# Replacements in a minibinder against Rhizoctonia solani protein-L-isoaspartate(D-aspartate) O-methyltransferase

Target sequence: MAWACSGKTNIELVNNMLNAGLFKSELVGEALRRVDRANYVRNKHEAYYDSPQSIGHAATISAPHMHAHATEYLLPLLTPGAKVLDVGSGSGYTCAIFHHLVNPTGTEGGKVVGIEHISELVDWSIENLKRDGLGAHIESGAIKMVCGDGRLGEP

Starting binder sequence: HEDLSPIVIVVNDRDDFDRVARNLDELVVEFLGLDDDFEISDFEVHREDGFIVESFRFDGERVNMFLL

Structure prediction before any mutation:
């Protein structure tokens, strides 16, 4: 599975997953292509391998095919203007994908909040999102990355 | 359904899922900026394609929480 979908570029990875039937919706494919996975991994040489990768701190980024499957499943709810809370946001990769679905043109009022317990991962996720061209959406509050627990009492 | 824009909560760890569910009201208010005067109704739990899904209405808005 993972080896069959691996690509040399982000676009090739996404097209391979589509051809393998891991997602079917054009909106999912568009969102996945707009998010360059190389910005969200530690080892850029393996960025487009269809496999999970460690991001440190006992955390991982899921395989691309898992993100494609989950995004397709959630698509009926990830509509323009929707509000998303991502608990355990890690590298910020999932937040970026969901952002493009709830704010496809930037005017729909959608919001994505990523919550991560580990402050080093939060800082890194912000850097990743900025490298991927999403800095203006962090500044506007359309994307917000927060250090905290997914429960009551976190700052 | 004629609800407002959906609220989606994604949880990436099974151990966190129960904690999020118990503290949902404060998480939604604090992090999504919704009204802190709320009611939960129409609660449903089901499994689809290996995901655990909880769906309910929070102060008139449909909320869906997923364990990935």
């Amino acid at each position: 599975m993972a080896w069959a979908c691996s690509g040399k570029t982000n676009i090739e990875l996404v097209n391979n997953m589509l051809n393998a039937g891991l997602f079917k919706s054009e909106l999912v494919g568009e969102a996945l292509r707009r998010v360059d996975r190389a910005n969200y991994v530690r080892n850029k040489h393996e960025a487009y391998y269809d496999s999970p990768q460690s991001i440190g701190h006992a955390a991982t980024i899921s395989a691309p095919h898992m993100h494609a499957h989950a995004t397709e499943y959630l698509l009926p709810l990830l509509t323009p203007g929707a509000k998303v809370l991502d608990v355990g946001s890690g590298s910020g990769y999932t937040c970026a994908i969901f952002h493009h679905l709830v704010n496809p043109t930037g005017t729909e009022g959608g919001k994505v909040v990523g919550i991560e317990h580990i402050s080093e991962l939060v800082d890194w996720s912000i850097e990743n999102l900025k490298r991927d061209g999403l800095g203006a959406h962090i500044e506007s509050g359309a994307i917000k990355m927060v250090c905290g627990d997914g429960r009551l009492g976190e700052p | 359904h004629e609800d407002l824009s959906p609220i989606v909560i994604v949880v990436n760890d099974r151990d966190d899922f129960d904690r999020v569910a118990r503290n949902l009201d404060e998480l939604v208010v604090e992090f999504l900026g919704l009204d802190d005067d709320f009611e939960i109704s129409d609660f449903e739990v089901h499994r689809e394609d290996g995901f655990i899904v909880e769906s309910f209405r929070f102060d008139g808005e449909r909320v869906n929480m997923f364990l990935l």

All structures and effects described here were computed, and none was measured experimentally.

## L68E

Binder loop residue L68 rested against A70 in a target helix. Its replacement by glutamate was predicted to be tolerated, and the starting design remained the parent sequence. E68 only grazed target M66, suggesting that the leucine contact had contributed little.

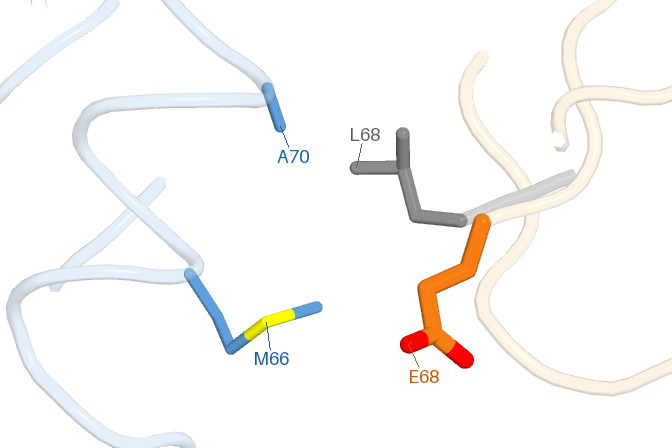
L68E beside target M66 and A70, with the old side chain gray, the new one orange and target residues blue. In every panel, a dashed line is a polar contact in that particular model; some don't hold up in repeat predictions, and the text doesn't count them.

## V10G and R19F

V10, in binder strand 1, formed backbone hydrogen bonds with target L85 and V87 and packed against F98; R19, in helix 1, brushed target D149. The mutant ranked far lower and could not be placed reliably on the target. Glycine probably removed packing and loosened the strand, although R19F may have contributed.

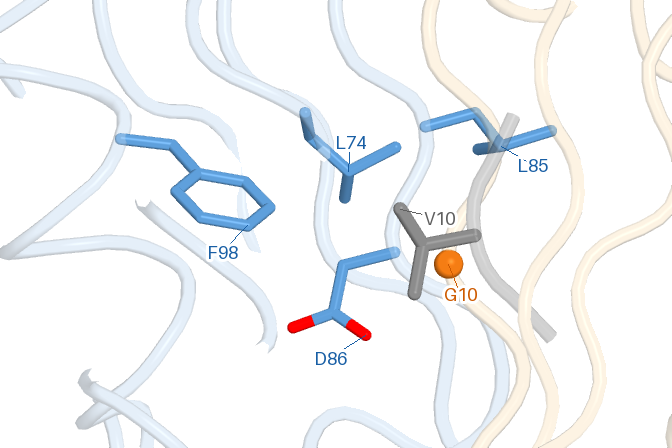
V10G with target L74, L85, D86 and F98.

## N64R and F66M

In binder strand 4, N64 touched target L77, and F66 lay against Y73, L74 and L77. Together the replacements were predicted to stabilize the complex, and both entered the parent sequence. R64 packed on target Y73 and L74, and the binder's M66 on A70, Y73 and L74. Binder V8 also gained contact with target L74 and L78. The flexible side chains may have let the sheet settle against the helix, but their effects were not separated.

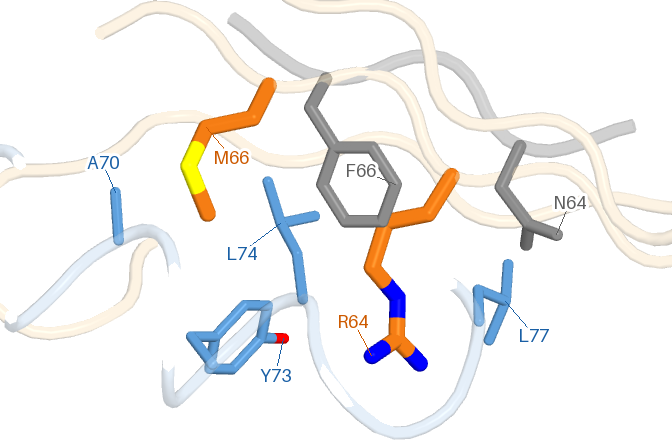
F66M and N64R with target A70, Y73, L74 and L77.

## R19A, E30R, D49P and M66L

Binder R19 and E30 had no steady contacts, D49 hydrogen-bonded to target H69, and binder M66 covered target A70, Y73 and L74. The computed ranking hardly moved, so the parent sequence stayed. A19 reached target R151 and E154, while P49 lost H69 and L66 lost Y73. Gains and losses may have cancelled.

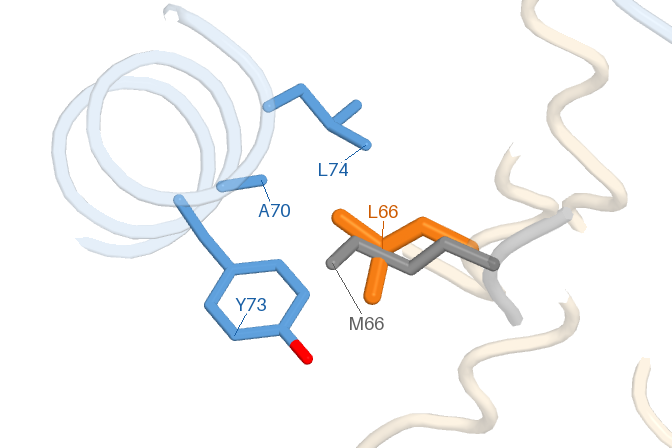
Binder M66L with target A70, Y73 and L74.

## V8I

Binder V8 packed against target L74, L77 and L78, its backbone pairing with K83 and L85. Isoleucine was predicted to be tolerated and was not adopted. It kept those contacts and added target V84, so this hydrophobic site apparently had room for another methyl group without rewarding it.

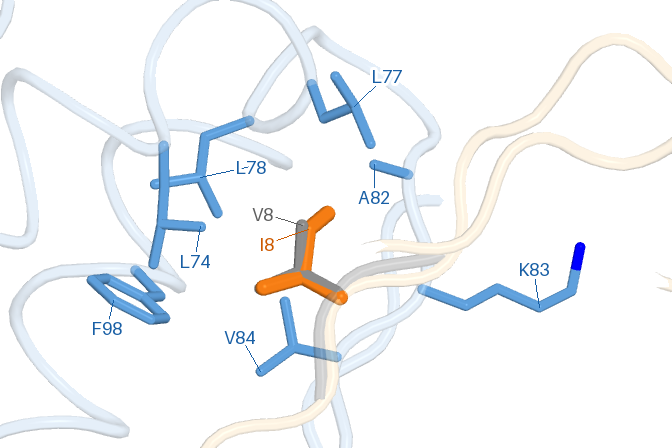
V8I among target L74, L77, L78 and V84.

## I9M and V63I

I9, in binder strand 1, leaned on target L85, while V63, in strand 4, skimmed L77. The pair was computed to be unfavorable. M9 still touched L85, but I63 had no stable partner, and binder V11 lost target V87. Giving up a β-branched residue at position 9 may have weakened the strand, though either replacement could be responsible.

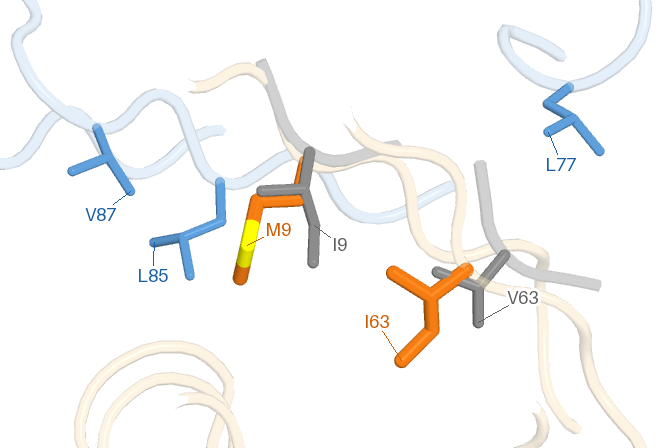
I9M and V63I with target L77, L85 and V87.

## D16F

D16, in binder helix 1, made only glancing contact with target V87. Phenylalanine brought a predicted loss. The ring reached target V87, I115, E116 and H117, but binder I9 came away from L85. Its bulk may have disturbed the neighboring strand, outweighing the added contacts.

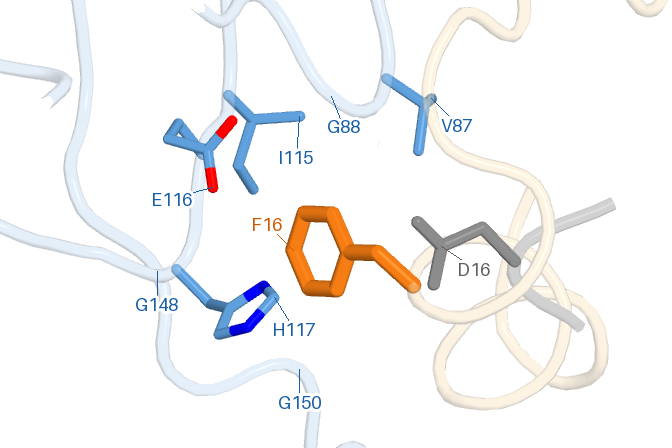
D16F with target V87, I115, E116 and H117.

## L32V

L32, in binder helix 2, packed against target K83. The valine mutant ranked lower. K83 remained in contact, while distant contacts shifted, with binder D49 losing target H69. Valine's poor helix propensity offered a possible explanation where the local contacts gave none.

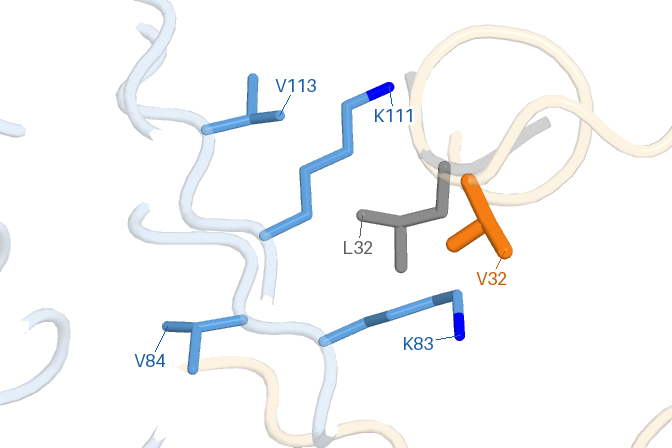
L32V with target K83, V84, K111 and V113.

## V8S and L32V

Binder V8 sat among the target's leucines, and L32 touched target K83. Replacing both was predicted to be severely damaging, and no dependable pose emerged. L32V alone had cost less, which implicated serine, probably too small and polar for this site.

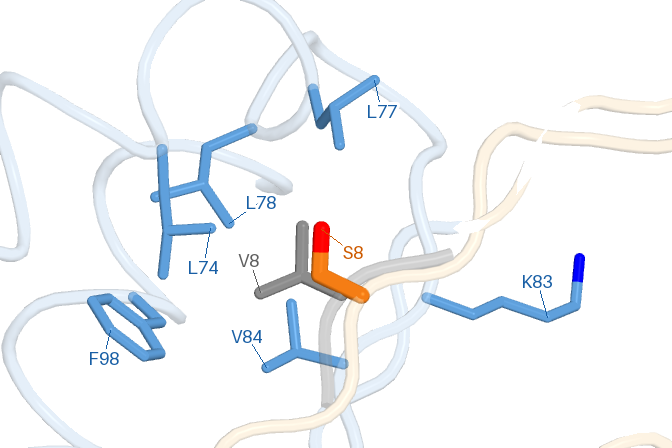
V8S among target L74, L77, L78 and F98.

## L68F

Binder L68 now touched the target's M66. Phenylalanine was computed to be favorable and joined the parent sequence. The ring spread across target S62, M66, H67 and A70, probably covering surface that neither leucine nor, in the earlier background, glutamate had filled.

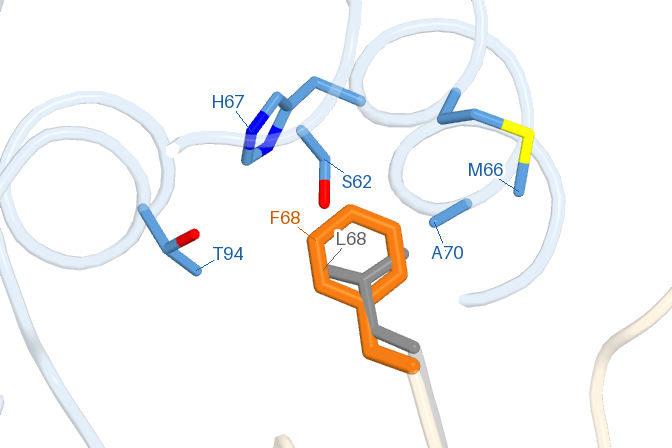
L68F with target S62, M66, H67 and A70.

## S5R and R57L

Binder loop residue S5 lay just within reach of target G81 and K83; R57, in strand 3, had no lasting target contact. The replacements were predicted to destabilize the complex. R5 packed on G81 but brought positive charge close to K83, making repulsion a plausible cause. L57 stayed off the target, though an indirect effect remained possible.

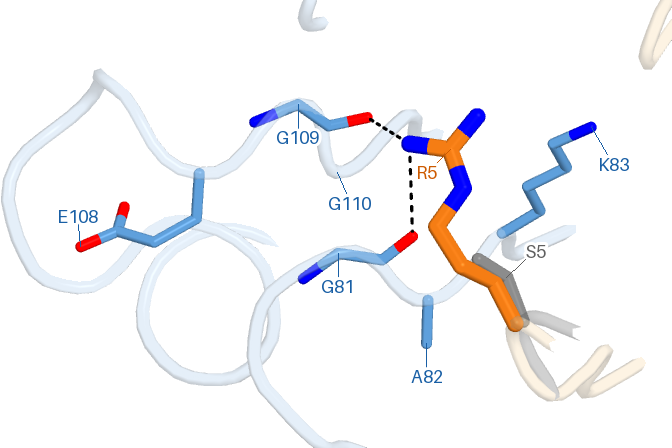
S5R beside target G81, A82 and K83.

## E30L and F31L

In binder helix 2, E30 had no regular partner, whereas F31 touched target L85, V113, I115 and V146. The double mutant ranked lower. L31 retained only L85 and V113, and L30 found no steady contact. Losing I115 may have mattered, as may exchanging a charged residue for a greasy one at position 30.

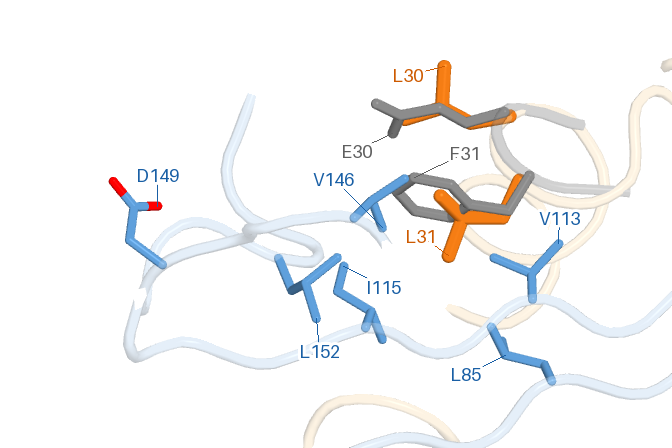
F31L and E30L with target L85, V113, I115 and V146.

## D15R, L27T, E48D and R62P

Binder D15 made no consistent contact, L27 in helix 2 touched target L85 and L152, E48 in strand 2 touched Y73, and R62 in strand 4 touched L77. The combination gave a predicted gain and became the parent sequence. D48 hydrogen-bonded to Y73, P62 kept L77, T27 scarcely reached L85, and R15 stayed clear of the target. The hydrogen bond may have helped, but no single replacement could be credited.

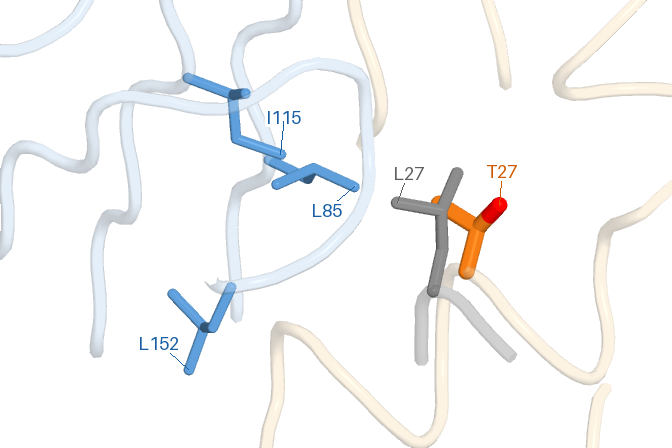
L27T with target L85, I115 and L152.

## L34V

Binder loop residue L34 rested on target K83. Valine was computed to be neutral, leaving the parent sequence unchanged. V34 kept the contact, so a shorter aliphatic side chain seemed sufficient.

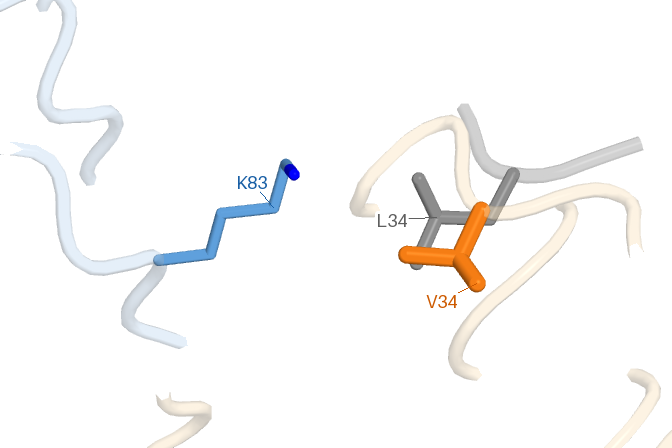
L34V beside target K83.

## V8Y, R19Y, E30Q and F68Y

Binder V8 occupied the target's leucine cluster, R19 grazed target G150, E30 touched R151, and F68 covered target M66, H67 and A70. This mutant was predicted to destabilize the complex greatly, and its placement was uncertain. Tyrosine may have been too large for a site that accepted valine and isoleucine at position 8, although the other replacements could share the blame.

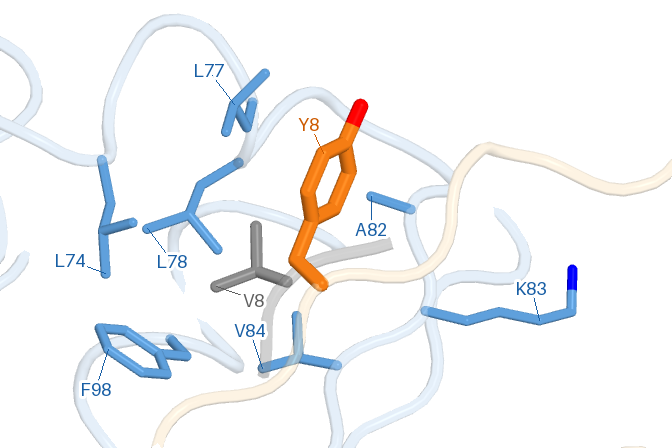
V8Y among target L74, L77, L78 and V84.

## P6H and M66Y

Binder P6, just before strand 1, touched target L77 and A82 and made a backbone hydrogen bond with K83; binder M66 lay on target A70, Y73 and L74. The predicted loss was large. H6 gave up A82, while Y66 kept methionine's partners. These modest contact changes did not explain the drop; lost proline rigidity or crowding by tyrosine might have.

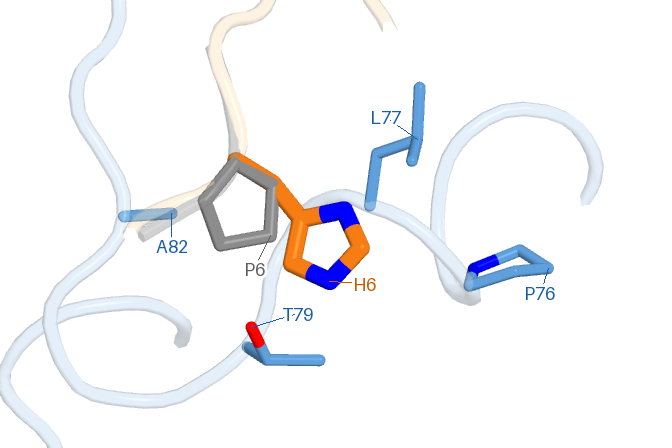
P6H with target P76, L77, T79 and A82.

## I9E

Binder I9 packed on target L85 from the middle of the paired strand. Glutamate ranked far lower, with no trustworthy model of the complex. A charge against this hydrophobic target strand would probably be costly to bury, and glutamate, like the methionine tried earlier, lacks isoleucine's β-branching.

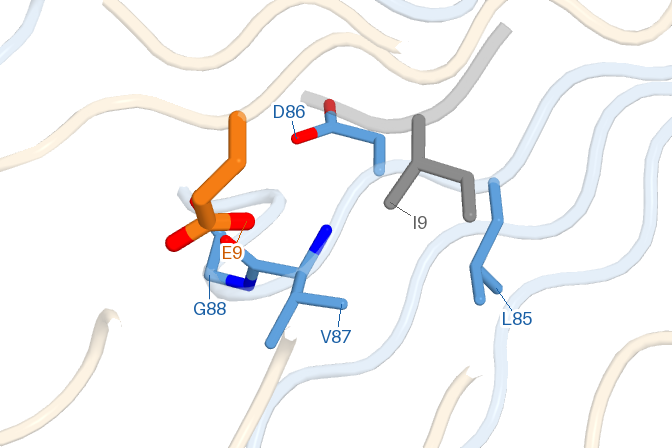
I9E laid onto the parent sequence's pose, with target L85, D86, V87 and G88.

## F31Q

Binder F31 at this point contacted target L85 and I115. Glutamine was predicted to be advantageous and was carried forward. Q31 kept both contacts, while binder L32 gained target L85 and F68 regained S62. The reason was unclear, but the ring was evidently dispensable here, and glutamine preserved the I115 contact that leucine had lost.

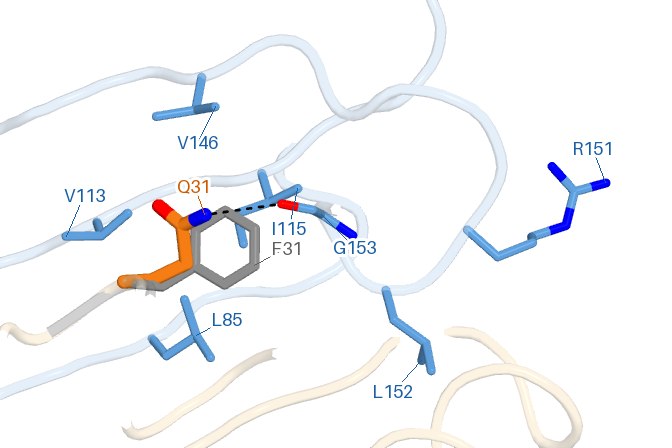
F31Q with target L85, V113, I115 and L152.

## What the predictions favor

The best design overall carried D15R, L27T, F31Q, E48D, R62P, N64R, F66M and L68F. It ranked far higher than the start, with a confidently modelled interface.

Final binder sequence: HEDLSPIVIVVNDRRDFDRVARNLDETVVEQLGLDDDFEISDFEVHRDDGFIVESFRFDGEPVRMMLF

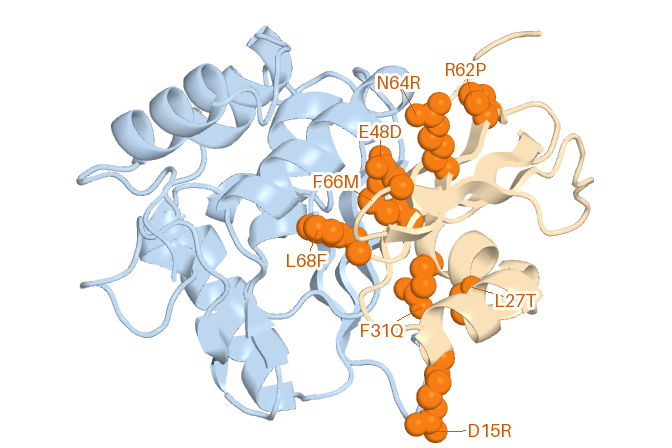
The final complex, with the target pale blue, the binder pale orange and side chains that differ from the start as orange spheres.

The predictions favored a binder strand, spanning P6 to N12, whose backbone paired with target K83, L85 and V87. Its preferred side chains were hydrophobic and β-branched: valine or isoleucine at position 8 against target L74, L77 and L78, isoleucine at 9 against L85, and valine at 10 against F98.

Along the target helix bearing A70, Y73 and L74, the models favored arginine at binder position 64 together with methionine at 66, and phenylalanine at 68 reaching target S62 and H67. D48 and P62 arrived in a favorable group, without individual evidence. In binder helix 2, glutamine was preferred to phenylalanine at 31, and leucine to valine at 32.

The predictions argued against charge at binder position 9 and a bulky ring at 16. Less directly, because other replacements accompanied them, they also disfavored serine or tyrosine at 8, glycine at 10, arginine at 5 beside target K83, and P6H combined with M66Y. Extra contacts did not reliably bring a predicted gain, and every mutant that lost a reliable pose carried a replacement in the paired strand.